The binder, an antibody Fv, covered a surface of a bacterial RelE/StbE family mRNA interferase toxin formed mainly by the N-terminal strand and the helices that follow it. Aromatic and aliphatic side chains lay there among charged and polar ones.

Target sequence: MYKIEYHKQVFKDLDKIPNDIVEKIAKVIKELLDNPFPWRHKKLSGKLNTYRVRVGEYRIIYIISQQENKIRIMRVRHRKDIYRHMDF

Starting design: VH: EVQLVESGGVLVKPGGSLKLSCAASGFDFGYYSMSWVRQTPEKRLEWVATIGEKGGSIYYTDDVKGRFTVSRDNARNNLFLQMSHLRSEDTGIYYCSRLIRISFSLFWGRGTTLTVSS VL: DIQMTQSPTSLSVSVGETVTITCRISENVYSLLAWYQQKEGKSPQLLVYAANILEDGVPSRFSGSGSGTQYSLKINSLQSEDFGNYYCQHHSGGSATFGGGTKVEIK

Here is the predicted structure of the unmutated complex.
């Protein structure tokens, strides 16, 4: 089972999201610790070990470090905003 | 600047009722979940209740269910805790807090002291 | 119910020492753990959230670490203003659980 960390911006991202969607996002994040490559995932081009997974209209962007056995949650973005301001 | 000011804490006899208030300013109150947390005379912190930004998604700790009601007035930026059937174990300092989206108590008020005693 | 065990219950230390406070939780909390400081006569204040994220304005001598069921708060080179009570907290589904607290006092 992977360890989990969060980028600071995740909590600012979540402030803009309805509570019922936040609960679904939390469930998907927990599932990533067992399987970081669920059927709804994609690898993001141009970034090392960076992936996104879909939750309704939102995307969870995460980085996998197999060496550290760690998943780092970087952003939670609406699908329209996924490529804007990705400075990581 | 974020400010949370609790009021209404007094001495009350067991079995009594009381309403605590929390006046909020310096932020868009209706966008945030809020909670009540109490501190016992032994300095333990105990979560009491949480209420979502629109007044839905209400949660209580087990020993206050049926006795306490959390509510909010977003037009006046107020959070409330209506308490009934008070017991000596309810004695403590009651804080309101603003949550980061169902997560952590980012801002805390100054507290109001409730004493439940004969 | 989630049980949280905070240790030690108290510490007697001198200015300049490094202290570590530990929080053990009965189940995995997915790094959704915070640390608060409460000085005498004051309200609690957030120090660290999400296990290792330092709140803005908190001195860098504070740090959080851990994952799963065990987390730590470390204070490097403790200062006189750091004496007080420290609490860990997990937040889940609209509810919260606090550790029992750690009193850090001058030797």
């Amino acid at each position: 089972m992977y360890k989990i960390e969060y980028h600071k911006q995740v909590f600012k991202d979540l402030d803009k999201i309805p509570n019922d969607i936040v609960e679904k996002i939390a469930k998907v994040i927990k599932e990533l610790l067992d399987n970081p490559f669920p059927w709804r995932h994609k690898k993001l081009s141009g970034k090392l070990n960076t992936y996104r997974v879909r939750v309704g209209e939102y995307r969870i962007i995460y980085i996998i470090s197999q060496q550290e056995n760690k998943i780092r949650i970087m952003r939670v973005r609406h699908r329209k905003d996924i490529y804007r301001h990705m400075d990581f | 600047e974020v400010q949370l000011v609790e009021s209404g804490g007094v001495l009350v006899k067991p079995g009594g009722s009381l309403k605590l208030s929390c006046a909020a300013s310096g932020f868009d109150f209706g966008y945030y979940s809020m909670s009540w947390v109490r501190q016992t005379p032994e300095k333990r912190l105990e979560w009491v209740a949480t209420i979502g930004e629109k007044g839905g998604s209400i949660y209580y700790t087990d020993d206050v269910k049926g006795r306490f009601t959390v509510s909010r007035d977003n037009a006046r930026n107020n959070l409330f805790l209506q308490m009934s059937h008070l017991r000596s174990e309810d004695t403590g300092i009651y804080y309101c807090s603003r949550l980061i989206r169902i997560s952590f108590s980012l801002f805390w008020g100054r507290g109001t002291t409730l004493t439940v005693s004969s | 119910d989630i049980q949280m065990t905070q240790s030690p219950t108290s510490l007697s230390v001198s200015v300049g020492e490094t202290v570590t406070i530990t929080c053990r939780i009965s189940e995995n909390v997915y790094s959704l753990l915070a640390w608060y400081q409460q000085k005498e006569g004051k309200s609690p204040q957030l120090l660290v959230y999400a296990a290792n994220i330092l709140e803005d304005g908190v001195p860098s001598r504070f740090s959080g670490s851990g994952s799963g069921t065990q987390y730590s708060l470390k204070i490097n080179s403790l200062q006189s203003e750091d004496f007080g009570n420290y609490y860990c907290q997990h937040h889940s589904g609209g509810s919260a659980t606090f550790g029992g607290g750690t009193k850090v006092e001058i030797k």

All structures and effects on binding described here came from computation rather than experiment. Numbering is sequential along each chain. Binder residues are marked VH or VL, and unmarked residues belong to the target.

At the start, VL covered Ile4, Tyr6, Lys8 and Phe11, while VH Arg101 in CDR-H3 reached the stretch from Leu14 to Val22. Each mutant was compared with its parent, the best design up to that point.

## Mutant 1

VH Y31R+S33N+R101K outperformed the starting design in silico. VH Lys101 kept the arginine's packing and its hydrogen bonds to Asp15 and Ile17, but lost those to the Leu14 backbone and Asn19. In CDR-H1, VH Asn33 bonded to Asn19, which the shorter serine had not, perhaps compensating. VH Tyr59 gained a bond to Glu23, and VH position 31 had no lasting contact before or after. All three changes were carried forward.

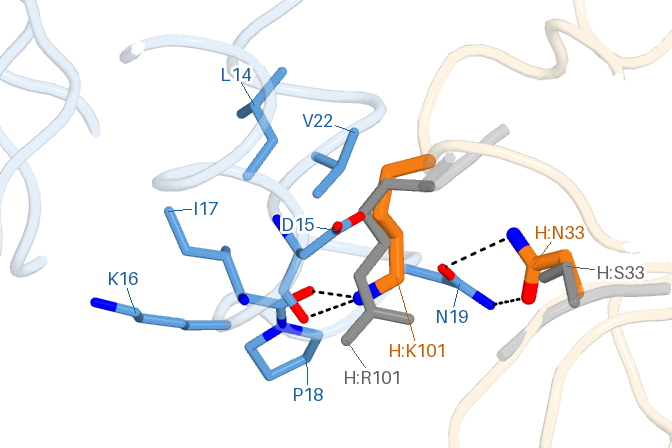
VH R101K and S33N beside target Leu14, Asp15, Ile17 and Asn19, with old side chains gray, new ones orange and target residues blue. Dashes in these pictures mark polar contacts in a single prediction; the text counts only contacts that most of the models share.

## Mutant 2

VH S57A+I102T with VL D56L was expected to reduce affinity. In CDR-H3, VH Ile102 had rested against Phe11 and Leu14, whereas the more polar threonine met Phe11 and Asp15. Leucine could not keep the salt bridge from VL Asp56 in CDR-L2 to Lys8, and VH Ala57 lost a faint contact with Asn19. The parent was retained.

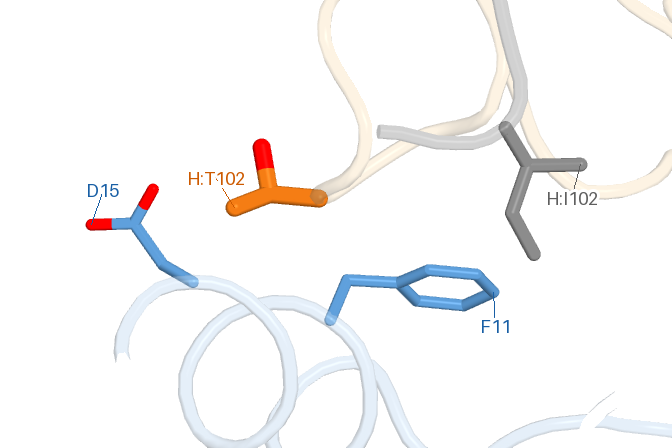
VH I102T near target Phe11 and Asp15, with the parent laid onto the new pose.

## Mutant 3

VL N28Q+Y30F+I53Y underperformed the parent by a wide margin in silico and was dropped. The local contacts did not explain this: VL Gln28 packed against Leu33, VL Phe30 kept the tyrosine's contacts, and VL Tyr53 added hydrogen bonds to the Tyr6 and Lys8 backbones. Elsewhere, VH lost contacts with Phe11, Asp15 and Glu23, so the added bulk may have shifted the Fv.

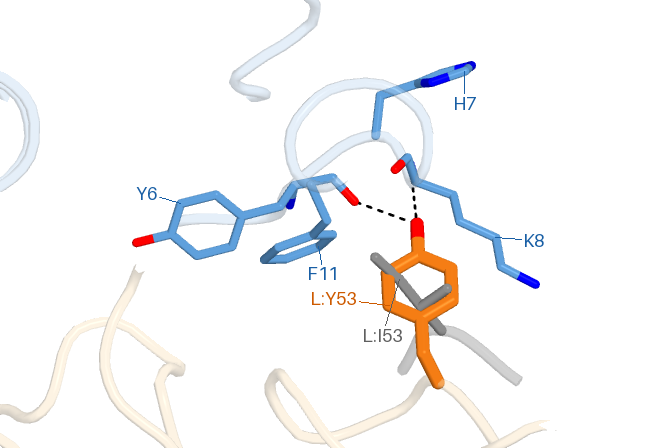
VL I53Y with target Tyr6, His7, Lys8 and Phe11.

## Mutant 4

For VH I100V with VL L32V+D56Q, the prediction was a large loss of affinity. The shorter valines withdrew from the aromatic rings, VH position 100 leaving Phe11 and VL position 32 only grazing Tyr6. Neutral glutamine gave up the Lys8 salt bridge. Any of these losses could have mattered, and the parent stayed.

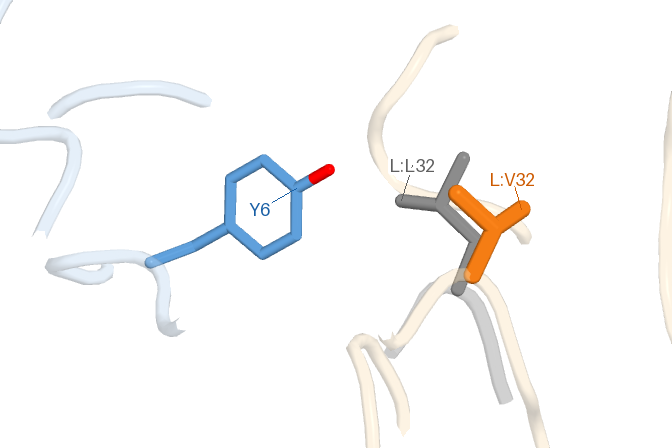
VL L32V next to target Tyr6.

## Mutant 5

VH Y59T with VL L32K+N52F greatly underperformed in silico and was discarded. No reliable binding mode emerged, so the new contacts were unknown. In the parent, VH Tyr59 had bonded to Glu23, VL Asn52 had brushed Glu5, and VL Leu32 had lain against Tyr6, where a charged lysine was plausibly unwelcome.

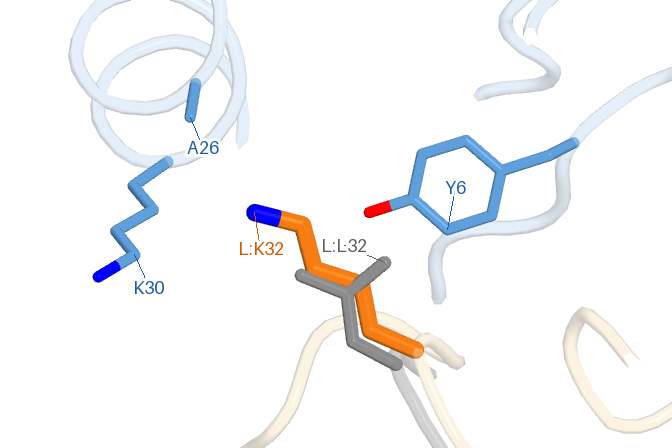
VL L32K laid onto the parent's pose near target Tyr6, Ala26 and Lys30.

## Mutant 6

Combining VH I100F+K101M with VL S31R was expected to reduce affinity sharply, and the mutant, which could not be placed with confidence, was set aside. Methionine lacked the amino group through which VH Lys101 had bonded to the Asp15 and Ile17 backbones. Larger side chains may also have crowded the sites of VH Ile100 on Phe11 and VL Ser31 on Ile4.

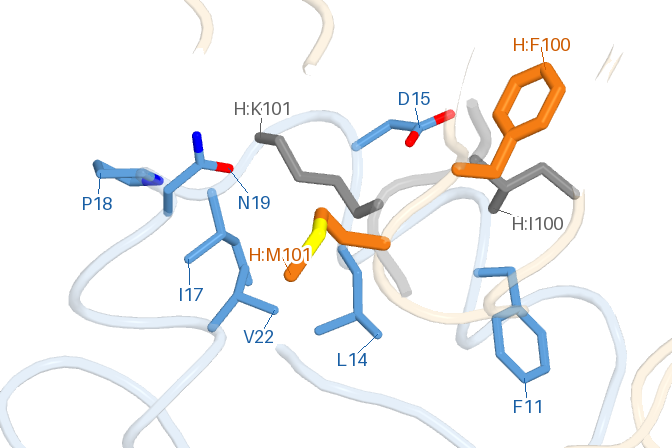
VH K101M and I100F laid onto the parent's pose near target Phe11, Leu14, Asp15 and Ile17.

## Mutant 7

In silico, VL S31R+L32K+Y49W severely underperformed the parent, which was kept. The modelled complex was too uncertain to read. Long cationic residues had replaced CDR-L1 side chains touching Ile4 and Tyr6, and a larger ring had replaced the framework residue VL Tyr49 on Phe11, so both charge and bulk were possible causes.

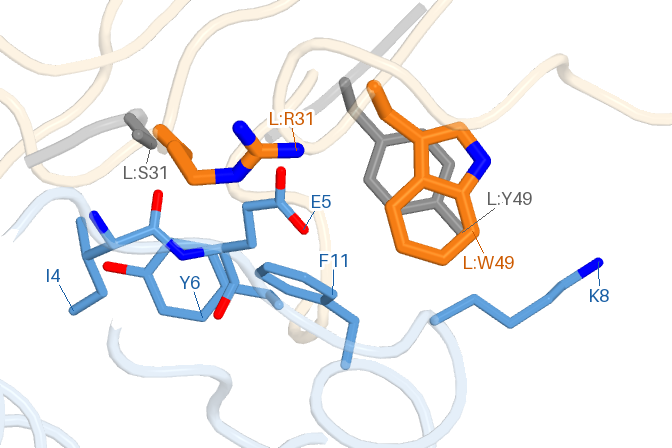
VL S31R and Y49W superimposed on the parent's pose beside target Ile4, Tyr6 and Phe11.

## Mutant 8

VH G56D+F104T with VL E55A+G94Y was expected to enhance affinity. In CDR-L3, where glycine had made no lasting contact, VL Tyr94 packed against Asn19 and Glu23 and hydrogen-bonded to Glu23. Meanwhile VH Tyr59 lost its Glu23 bond and VH Lys101 its packing on Asn19. The other new residues had no stable contacts, making the tyrosine the likeliest contributor, although it was not tested alone. This mutant became the parent.

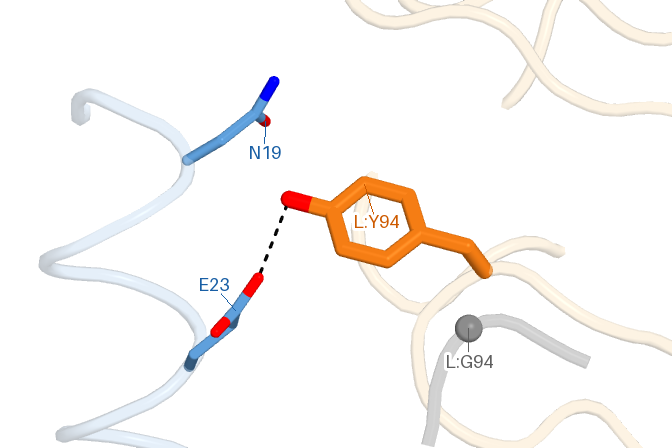
VL G94Y with target Asn19 and Glu23.

## Mutant 9

VH Y32H+N33D+K101R with VL I53V markedly underperformed the new parent in silico and was rejected. VH Asp33 lost the Asn19 bond, VL Val53 kept Lys8 but left Tyr6 and Phe11, and VH position 32 still only skimmed Asp15. VH Arg101 merely grazed Asn19 in place of the lysine's network. Arginine had fitted there in the starting design, so its retreat probably depended on the surrounding changes.

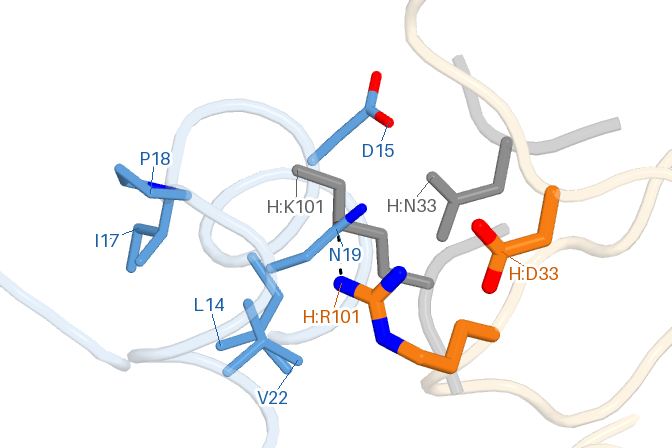
VH K101R and N33D near target Leu14, Asp15, Ile17 and Asn19.

## Mutant 10

Reduced affinity was predicted for VL N28H+A50V+D56E, and the parent remained. VL His28 packed against Met1, which the asparagine had only brushed, but VL Glu56 lost the Lys8 salt bridge despite keeping the negative charge. VL Val50 met Tyr6 and Phe11 as alanine had. Its extra bulk may have held its neighbors off those rings, since VL Ser31 no longer rested on Tyr6, nor VL Leu32 and VL Ile53 on Phe11.

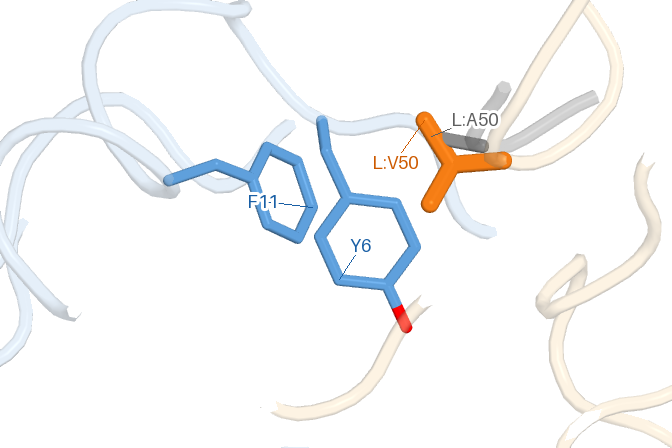
VL A50V with target Tyr6 and Phe11.

## Mutant 11

VH N33Q with VL Y49H+I53R+Y94R was expected to reduce affinity greatly, leaving the parent in place. VL His49 still met Phe11, but VL Arg53 left both aromatic rings and VL Arg94 held neither Asn19 nor Glu23. VH Gln33 lost the Asn19 bond despite keeping an amide, suggesting that side-chain length mattered.

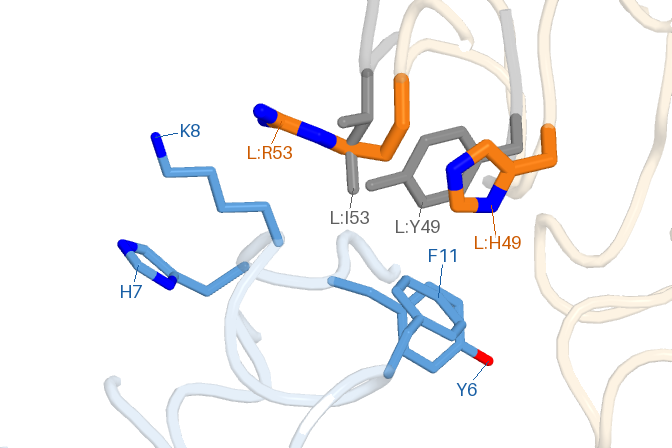
VL I53R and Y49H with target Tyr6, Lys8 and Phe11.

## Mutant 12

With VH E53H and VL L32G+A50I+N52E, the Fv underperformed heavily in silico, had no dependable pose and was not kept. Glycine removed the VL Leu32 side chain from Tyr6 and Phe11, while isoleucine may have been too large for the place of VL Ala50 against the same rings. The other two positions had made only marginal contact in the parent.

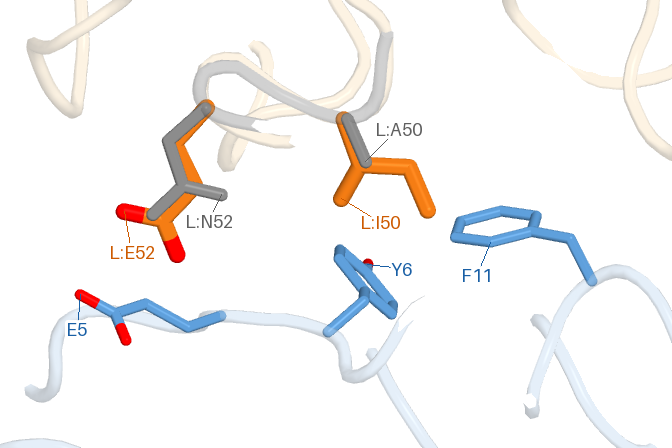
VL A50I and N52E laid onto the parent's pose near target Glu5, Tyr6 and Phe11.

## Mutant 13

VL S31D+Y49W+A50E+Y94H brought a steep reduction in expected affinity and was discarded. Its placement was unresolved. Carboxylates where VL Ser31 had bonded to the Ile4 backbone and VL Ala50 had touched Tyr6 and Phe11 would probably have been costly to bury. The tyrosines facing Phe11 and Glu23 were also gone.

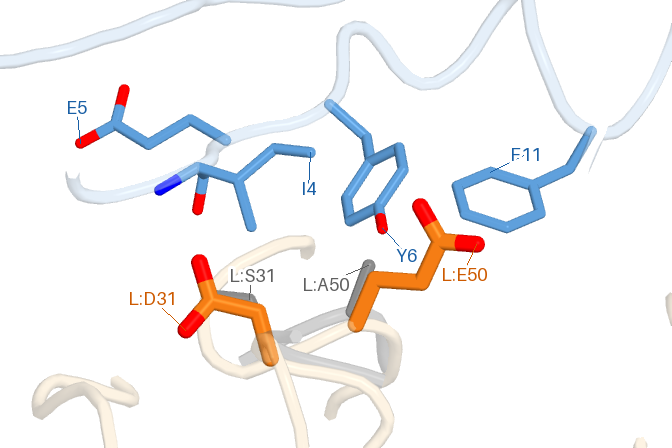
VL S31D and A50E superimposed on the parent's pose beside target Ile4, Glu5, Tyr6 and Phe11.

## Mutant 14

VH I102V with VL Y30Q+Y49R+Y94K strongly underperformed in silico, so the parent stood. VL Gln30 preserved the tyrosine's contacts, including its main-chain bond to Tyr6, and VH Val102 added Val22 and Ala26. The damage more likely came from VL Arg49, which scarcely reached Phe11, and VL Lys94, which left Asn19 and Glu23. CDR-H3 also lost some packing on Phe11 and Leu14.

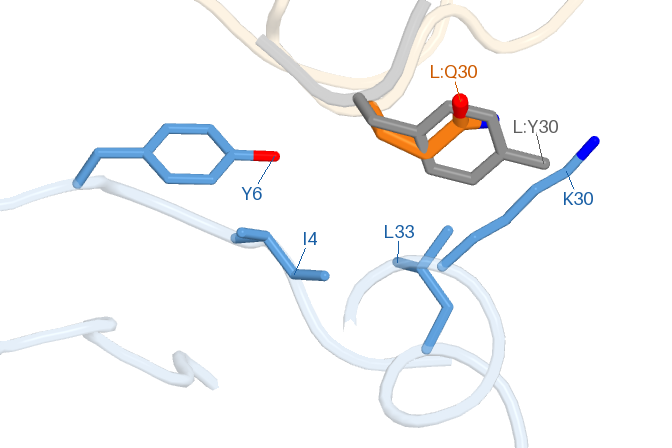
VL Y30Q among target Ile4, Tyr6, Lys30 and Leu33.

## Mutant 15

VH N33S+E53L with VL N52Y+Y94R was expected to reduce affinity substantially and was dropped. VL Arg94 formed a salt bridge with Glu23, VL Tyr52 packed against Glu5, and VH position 53 stayed peripheral. The gains apparently did not offset losing the VH Asn33 bond to Asn19, the packing of VL Tyr94 and the contact of VL Ile53 with Tyr6.

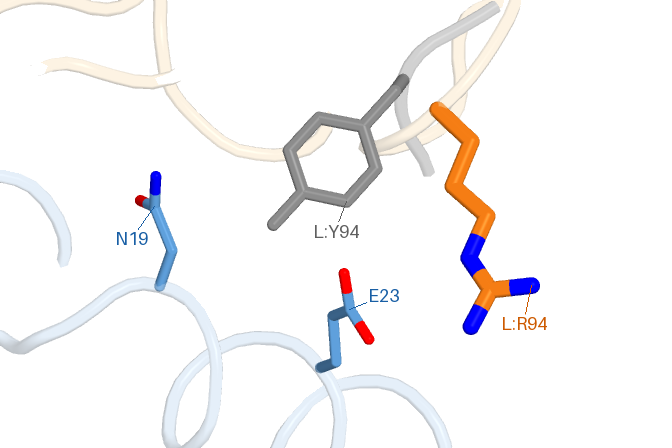
VL Y94R beside target Asn19 and Glu23.

## Mutant 16

VL L32Y+Y49F+D56P+Y94G underperformed by a large margin in silico and was not adopted. VL Phe49 stayed on Phe11, but VL Tyr32 touched only Tyr6, proline removed the Lys8 salt bridge, and glycine gave up Asn19 and Glu23. VH Tyr59 regained its Glu23 bond, while packing on Ile4, Phe11 and Leu14 thinned elsewhere.

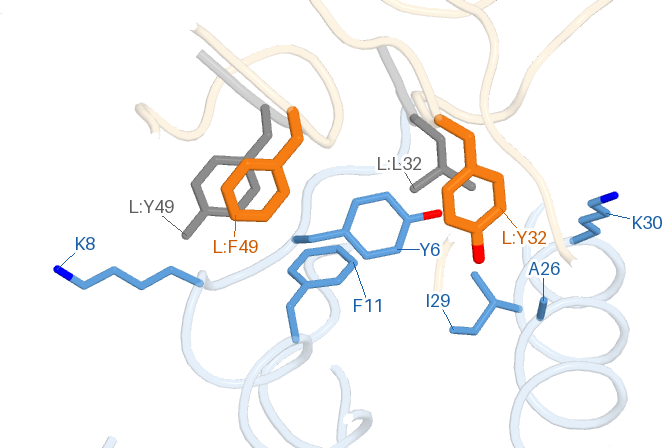
VL L32Y and Y49F near target Tyr6, Lys8, Phe11 and Lys30.

## What the predictions favored

The best design was mutant 8, which carried VH Y31R+S33N+G56D+R101K+F104T and VL E55A+G94Y relative to the start. It outperformed the starting design in silico, with a confidently modelled interface.

Final design: VH: EVQLVESGGVLVKPGGSLKLSCAASGFDFGRYNMSWVRQTPEKRLEWVATIGEKGDSIYYTDDVKGRFTVSRDNARNNLFLQMSHLRSEDTGIYYCSRLIKISTSLFWGRGTTLTVSS VL: DIQMTQSPTSLSVSVGETVTITCRISENVYSLLAWYQQKEGKSPQLLVYAANILADGVPSRFSGSGSGTQYSLKINSLQSEDFGNYYCQHHSGYSATFGGGTKVEIK

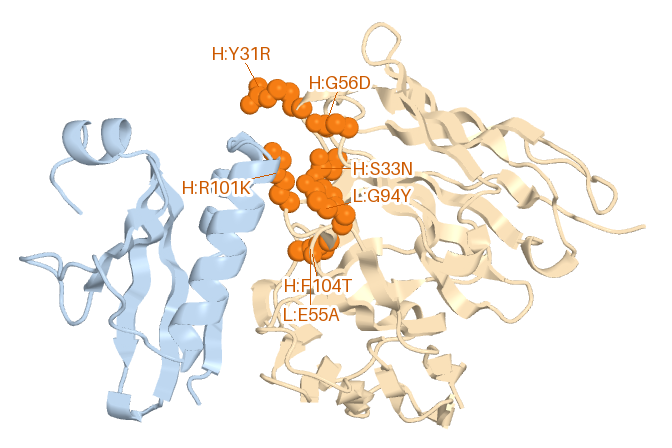
The final complex, with the target pale blue, the binder pale orange and side chains that differ from the start as orange spheres.

Because changes always came in groups, preferences at single positions remained inferences. The predictions favored a closely fitted, largely nonpolar cover over Tyr6, Phe11 and Leu14, made by VL Leu32, VL Tyr49, VL Ala50, VL Ile53, VH Ile100 and VH Ile102. Around it they favored polar groups of suitable reach: VL Ser31 at the Ile4 backbone, VL Asp56 at Lys8, VH Lys101 at Asp15 and Ile17, VH Asn33 at Asn19, and the ring and hydroxyl of VL Tyr94 at Glu23. VL position 30 bonded to Tyr6 through its main chain with each side chain tried.

The predictions disfavored designs that put charge into the nonpolar cover, shortened or enlarged its side chains, broke the Lys8 salt bridge, or traded VL Tyr94 for a basic residue, even with acidic Glu23 nearby.